# Side-chain replacements in a minibinder against NEURL4

The target is human Neuralized-like protein 4 (NEURL4), represented here by what may be a single domain.

Target sequence: TLEFLENHGKNILLSNGNRTATRVASYNQGIVVINQPLVPQLLVQVRIDFLNRQWTSSLVLGVITCAPERLNFPASACALKRAAWLLRGRGVFHNGLKICEKFGPNLDTCPEGTILGLRLDSSGGLHLHVNGVDQGVAVPDVPQPCHALVDLYGQCEQVTIVNP

The binder is a helical miniprotein of 83 residues, starting from this sequence: SKEDLAKKLIELYKKALELVEKGASEEEIRKLLEEVVKIAEELGDEYLIDFAKLALELFEDGDLEQLRYYIELALEYAEELLE

Here is the predicted structure of the unmutated complex.
Amino acid sequence: TLEFLENHGKNILLSNGNRTATRVASYNQGIVVINQPLVPQLLVQVRIDFLNRQWTSSLVLGVITCAPERLNFPASACALKRAAWLLRGRGVFHNGLKICEKFGPNLDTCPEGTILGLRLDSSGGLHLHVNGVDQGVAVPDVPQPCHALVDLYGQCEQVTIVNP
Amino acid sequence: SKEDLAKKLIELYKKALELVEKGASEEEIRKLLEEVVKIAEELGDEYLIDFAKLALELFEDGDLEQLRYYIELALEYAEELLE
Repeated sequence: TLEFLENHGKNILLSNGNRTATRVASYNQGIVVINQPLVPQLLVQVRIDFLNRQWTSSLVLGVITCAPERLNFPASACALKRAAWLLRGRGVFHNGLKICEKFGPNLDTCPEGTILGLRLDSSGGLHLHVNGVDQGVAVPDVPQPCHALVDLYGQCEQVTIVNP
Repeated sequence: SKEDLAKKLIELYKKALELVEKGASEEEIRKLLEEVVKIAEELGDEYLIDFAKLALELFEDGDLEQLRYYIELALEYAEELLE
């Protein structure tokens, strides 16, 4: 079954059979990774459970291609260079570059209860789903193997893995 | 104003790149990066704060190549905020 890896950001507490991640301090150190690599038939979904509106930025979604079990996570996903493709705010980012100015919804405004999903298509394209609706290809050719990543950043203090 | 603070932050980052490139004293660069952290915290933007703290951390570790890289990312982000 899908779970968050035990290797995660320093401010994360896992619960609910490692299916719920909570950031228990500060605004960062909240990176979590899904335990199984993405494959075309796998839709990884997380629900935003709790937001703290004190902050202005919110969660980051994405994928990483390096081995997540031994990764020394940085304070935020923005420091993951070549290993990561990230959906942040309204943009898509890789290696510090905004490779798409506007894709899907603005993640900084997603309310509690939003279900966000990631899957690969058969061509290696990364798709974002929002509340069950496919938003299209965010990244056209992601190297495999890769794992889904969530950074419980800023506003986002809790997410739970949910089944499709 | 927050706009004035953001412009000062950008100016300080650009100065930091110049000082690193010409090999200025560690004390001078550290003081400048510490001021960047203070301004970022006053602005209250999470990414500005993270970039500023990362820059100081990389400088203290002596990783000047990574420091330059992340200052450039911070500048890009800060300039987008002013748009």

The site on NEURL4 consists mostly of loops. At the start, binder helix 3 presents Glu46, Tyr47, Ile49 and Asp50 to target Tyr27, Trp55, Thr56, Ser57, Arg88 and Tyr153. All structures and outcomes here are computed, and none is confirmed by experiment.

## Phe51Tyr, Glu65Asp and Gln66Asp

Binder Phe51 in helix 3, and Glu65 and Gln66 in helix 4, have no consistent target contact. Do Phe51Tyr, Glu65Asp and Gln66Asp together sacrifice binding strength?

Prediction: Yes, modelled strength drops. The variant cannot be placed reliably on the target, so contacts offer no explanation. The starting design stays.

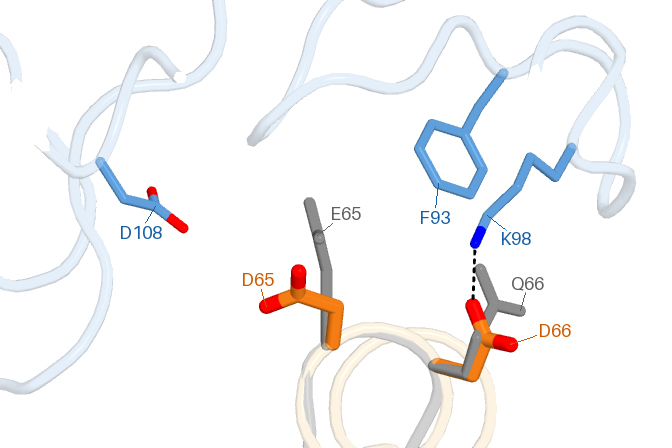
Glu65Asp and Gln66Asp with the old binder overlaid on the new pose, showing old side chains in gray, new ones in orange, and target Phe93, Lys98 and Asp108 in blue. Throughout, dashed lines are the polar contacts of just the one model drawn; some don't hold up in repeat predictions, and the text doesn't count them.

## Leu58Glu, Glu65Asp and Gln66Leu

Binder Leu58 in helix 3, like Glu65 and Gln66, lacks a regular partner on the target. With Leu58Glu, Glu65Asp and Gln66Leu, does the binder still hold on as well as before?

Prediction: No, it is expected to hold on less well. Its position is again too uncertain to interpret, and the replacements are dropped.

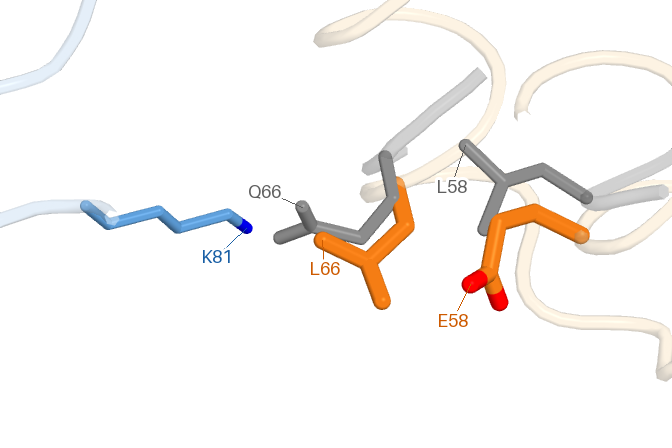
Gln66Leu and Leu58Glu, shown with target Lys81.

## Glu65Asp and Tyr69Glu

In binder helix 4, Tyr69 grazes target Gly96, while Glu65 makes no lasting contact. Is Glu65Asp with Tyr69Glu a gain-of-affinity pair?

Prediction: No, computed affinity is about unchanged. Glu69 rests against target Leu97, binder Leu54 meets target Ala79, and binder Tyr70 hydrogen-bonds to the target backbone at Cys78 and Asn95. These added contacts bring no clear advantage, and the starting design stays.

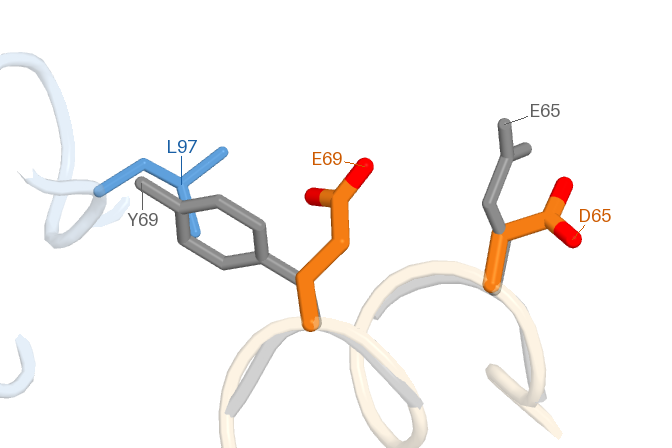
Tyr69Glu and Glu65Asp with target Leu97, the old binder overlaid on the new pose.

## Val20Leu and Glu46Leu

Binder Val20 in helix 1 does not engage the target. Glu46 lies against target Tyr27, Trp55, Ser57 and Tyr153, hydrogen-bonding to the backbone of Thr56 and Ser57 and, through its own backbone, to Tyr153. Does binding get worse or better with Val20Leu and Glu46Leu?

Prediction: Far better, most likely. Leu46 nestles against the same aromatic rings, and its backbone hydrogen-bonds to target Thr56 and Tyr153. Leu20 gains no contact. A nonpolar side chain probably suits these rings better than a carboxylate, which is costly to remove from water, although this variant cannot separate the two replacements. Both are kept in the best design so far.

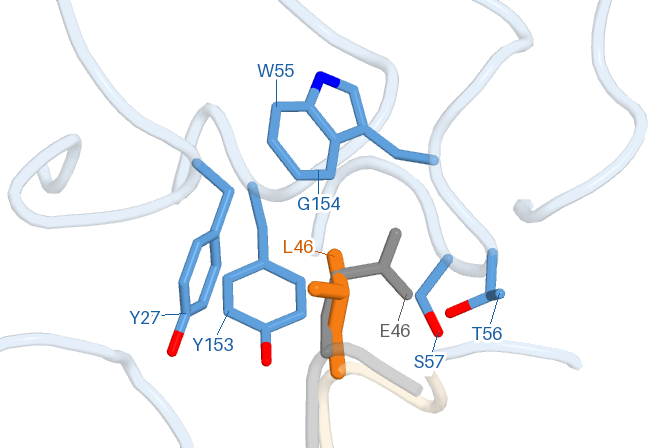
Glu46Leu among target Tyr27, Trp55, Thr56, Ser57, Tyr153 and Gly154.

## Glu72Lys

Binder Glu72 in helix 4 has no stable target contact. Does reversing its charge with Glu72Lys make the binder bind better?

Prediction: No, it is predicted to bind worse. Lys72 finds no partner either. The hydrogen bonds from binder Leu46 to target Thr56 and from binder Gln66 to target Lys81 disappear, as does the packing of binder Asp50 against target Tyr153. Extra positive charge may be unwelcome at a site bearing lysines and arginine. Glu72 stays.

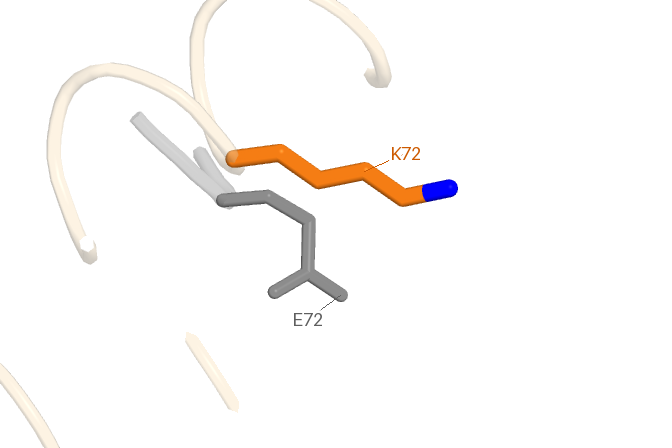
Glu72Lys, with no target residue near enough to draw.

## Leu46Glu

Binder Leu46 sits against target Tyr27, Trp55 and Tyr153. Does Leu46Glu, which restores glutamate while keeping Leu20, weaken or strengthen the association?

Prediction: It greatly weakens the modelled association. Glu46 still touches the rings and hydrogen-bonds to target Thr56, but binder Gln66 and Tyr69 lose their hydrogen bonds to target Lys81 and Asn95, respectively. This variant isolates position 46 and points to leucine there as the main source of the earlier gain. Hydrogen bonding apparently cannot repay the cost of placing a charge among these rings. Leu46 stays.

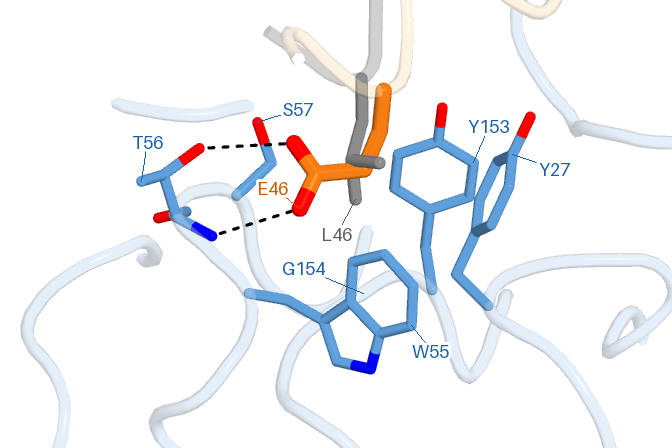
Leu46Glu among target Tyr27, Trp55, Thr56, Ser57, Tyr153 and Gly154.

## Gln66Glu

In the best design so far, binder Gln66 hydrogen-bonds to target Lys81. Does Gln66Glu sacrifice binding strength?

Prediction: Yes, a little computed strength is lost. Glu66 forms a salt bridge with Lys81, while binder Tyr69 loses its hydrogen bond to target Asn95. Water competes for charged groups, so the bridge may add little over the bond it replaces. The variant is set aside.

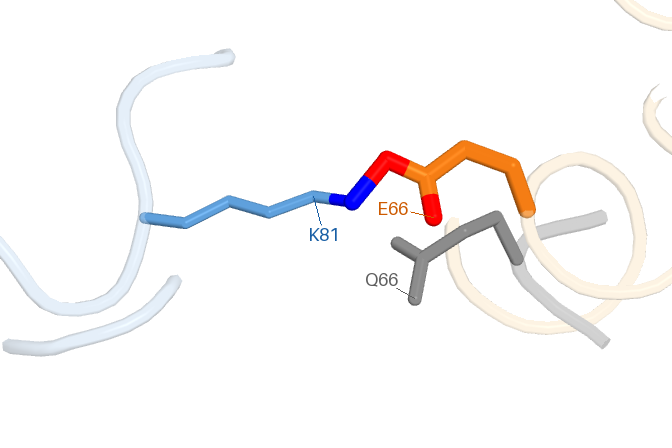
Gln66Glu beside target Lys81.

## Phe51Tyr and Gln66Asp

Binder Phe51 still has no persistent contact, and Gln66 hydrogen-bonds to target Lys81. Does the variant with Phe51Tyr and Gln66Asp hold onto the target as well as before?

Prediction: Yes, and it is expected to hold even better. Tyr51 leans on target Cys78 and hydrogen-bonds to Arg88, presumably through its added hydroxyl. Asp66 lies against target Lys81 in a salt bridge, although binder Tyr69 loses its bond to target Asn95. Either replacement could be responsible, and both join the best design so far.

The same pair fares worse alongside Glu65Asp in the starting design, so its benefit may depend on Leu46 first settling the binder in place.

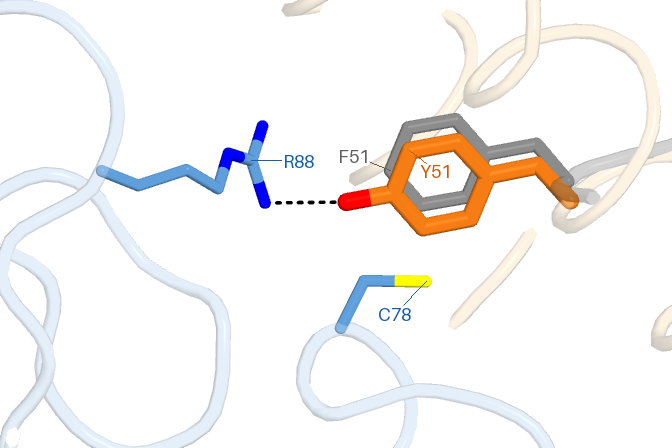
Phe51Tyr with target Cys78 and Arg88.

## Asp61Arg, Glu72Lys and Glu76Met

Binder Asp61 in helix 3 and Glu72 lack regular contacts, while Glu76 in helix 4 brushes target Leu97 and Lys98. Do Asp61Arg, Glu72Lys and Glu76Met bring a gain of affinity?

Prediction: No, predicted affinity stays about level. Met76 settles against target Leu97, but binder Tyr51 loses its hydrogen bond to target Arg88. Better nonpolar contact may offset a less suitable charge. None of the three is kept.

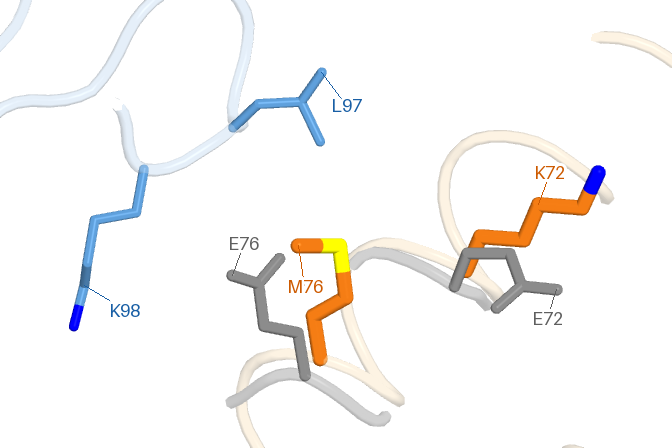
Glu76Met and Glu72Lys with target Leu97 and Lys98.

## Leu73Met

Binder Leu73 in helix 4 rests on target Gly96 and Leu97. Does binding get worse or better with Leu73Met?

Prediction: Worse, most likely. Met73 keeps only the Gly96 contact, and binder Tyr69 now meets target Leu97. Binder Glu76 comes near the similarly charged target Glu101, and binder Asp50 loses a hydrogen bond to target Asn28. The longer, more flexible methionine may fit this surface less well. Leu73 stays.

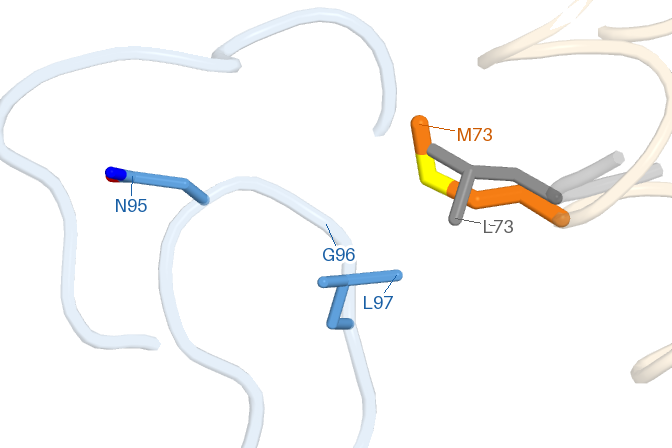
Leu73Met with target Asn95, Gly96 and Leu97.

## Leu73Gln

Leu73Gln puts a polar amide where the binder's leucine meets target Gly96 and Leu97. Does it make the binder bind better?

Prediction: No, modelled binding stays about the same. Gln73 keeps both contacts. Binder Tyr69 leaves target Lys81 for Gly96 and Leu97, hydrogen-bonding to the latter's backbone, which may compensate for hydrogen bonds lost elsewhere. Fit seems to matter more here than hydrophobicity alone. Leu73 is retained.

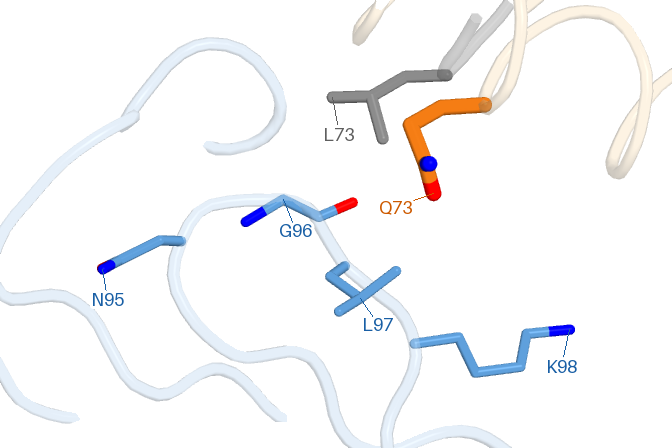
Leu73Gln with target Asn95, Gly96, Leu97 and Lys98.

## Leu20Val, Glu42Lys, Glu72Lys and Leu73Met

Binder Leu20, Glu42 in helix 2, and Glu72 make no sustained contact, whereas Leu73 touches target Gly96 and Leu97. Do Leu20Val, Glu42Lys, Glu72Lys and Leu73Met weaken or strengthen the association?

Prediction: They weaken the computed association. Met73 keeps both contacts this time, and the other three gain none. Binder Tyr69 and Tyr70 lose their packing against target Lys81 and Ala79, respectively. Glu72Lys and Leu73Met are each unfavorable alone and plausibly contribute, though methionine losing touch with target Leu97 cannot be the cause here. The variant is dropped.

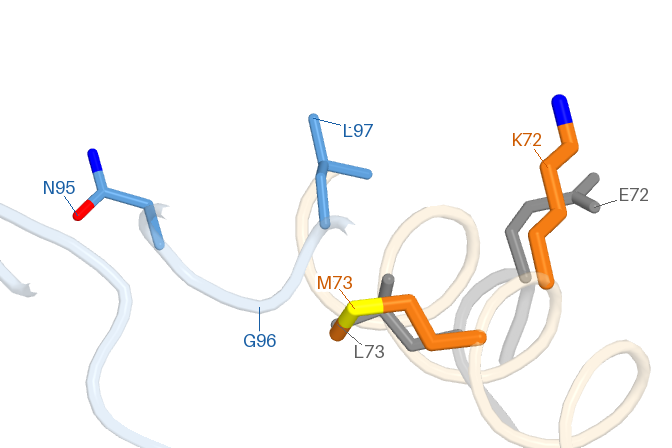
Leu73Met and Glu72Lys with target Asn95, Gly96 and Leu97.

## Leu58Glu, Glu65Asp and Glu76Leu

Binder Leu58 and Glu65 have no settled target partners, and Glu76 only skims target Leu97 and Lys98. Do Leu58Glu, Glu65Asp and Glu76Leu sacrifice binding strength?

Prediction: No, predicted strength improves. Leu76 just grazes target Leu97, while Glu58 and Asp65 remain unengaged. Binder Asp50 gains contact with target Cys78 but loses its bond to Asn28, and binder Tyr70 lets go of target Ala79. These contacts do not readily explain the gain, and no single replacement can be credited. All three enter the best design so far.

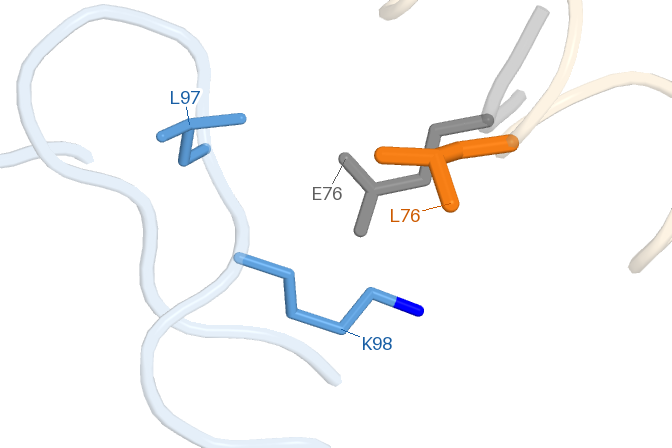
Glu76Leu with target Leu97 and Lys98.

## Asp61Arg, Glu72Lys and Leu76Met

Binder Asp61 and Glu72 remain without regular contacts, and Leu76 lightly touches target Leu97. With Asp61Arg, Glu72Lys and Leu76Met, does the binder still hold on as well?

Prediction: No, it is expected to hold on slightly less well. None of the new side chains engages the target consistently. Binder Asp50 parts from target Cys78, and binder Leu73 from target Leu97. Added positive charge may again play a part. The replacements are not kept.

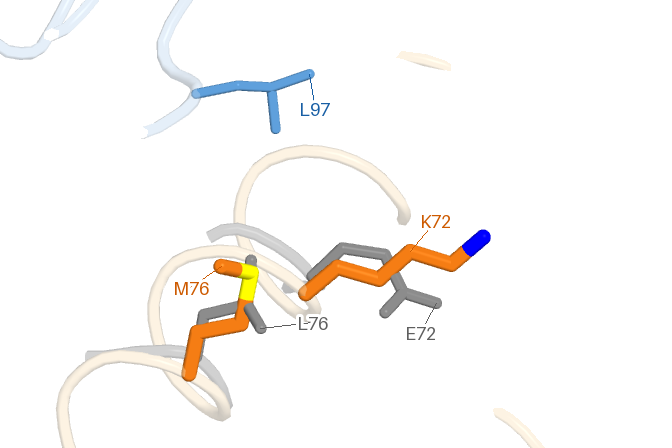
Leu76Met and Glu72Lys with target Leu97.

## The resulting design

The best design overall carries Val20Leu, Glu46Leu, Phe51Tyr, Leu58Glu, Glu65Asp, Gln66Asp and Glu76Leu. It is predicted to bind far better than the start, with a confidently modelled interface.

Final sequence: SKEDLAKKLIELYKKALELLEKGASEEEIRKLLEEVVKIAEELGDLYLIDYAKLALEEFEDGDLDDLRYYIELALLYAEELLE

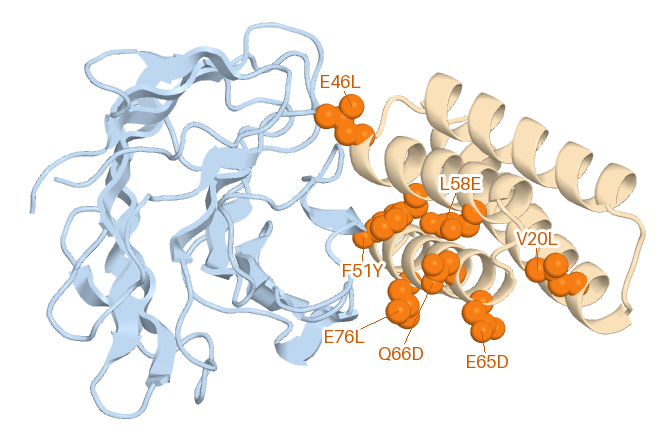
The final complex, with the target pale blue, the binder pale orange, and side chains that differ from the start as orange spheres.

## What does this target want from a binder?

Above all, the predictions favor nonpolar leucine at binder position 46, against target Tyr27, Trp55 and Tyr153. Along helix 3, the favored design sets aromatic Tyr47 against target Ser57, Cys78, Arg88 and Tyr153, and uses Asp50 to hydrogen-bond to target Tyr27, Ser76 and Tyr153. Binder Tyr51 offers a ring to target Cys78 and a hydrogen bond to Arg88, while binder Leu54 covers target Ala79.

On helix 4, it pairs the short, acidic Asp66 with target Lys81, and Glu80 with target Lys98, despite nearby target Glu101. Binder Tyr69 touches target Lys81 and bonds to the Asn95 backbone. Leucine or glutamine at position 73 suits target Gly96 and Leu97. Binder positions 47, 50, 54 and 80 are never varied, so their roles rest on the modelled structure, and Tyr51 and Asp66 are supported only as a pair.

The predictions disfavor glutamate at 46, lysine at 72, methionine at 73 and, slightly, glutamate in place of glutamine at 66. They also caution against counting on a new salt bridge or extra contacts alone to improve a design.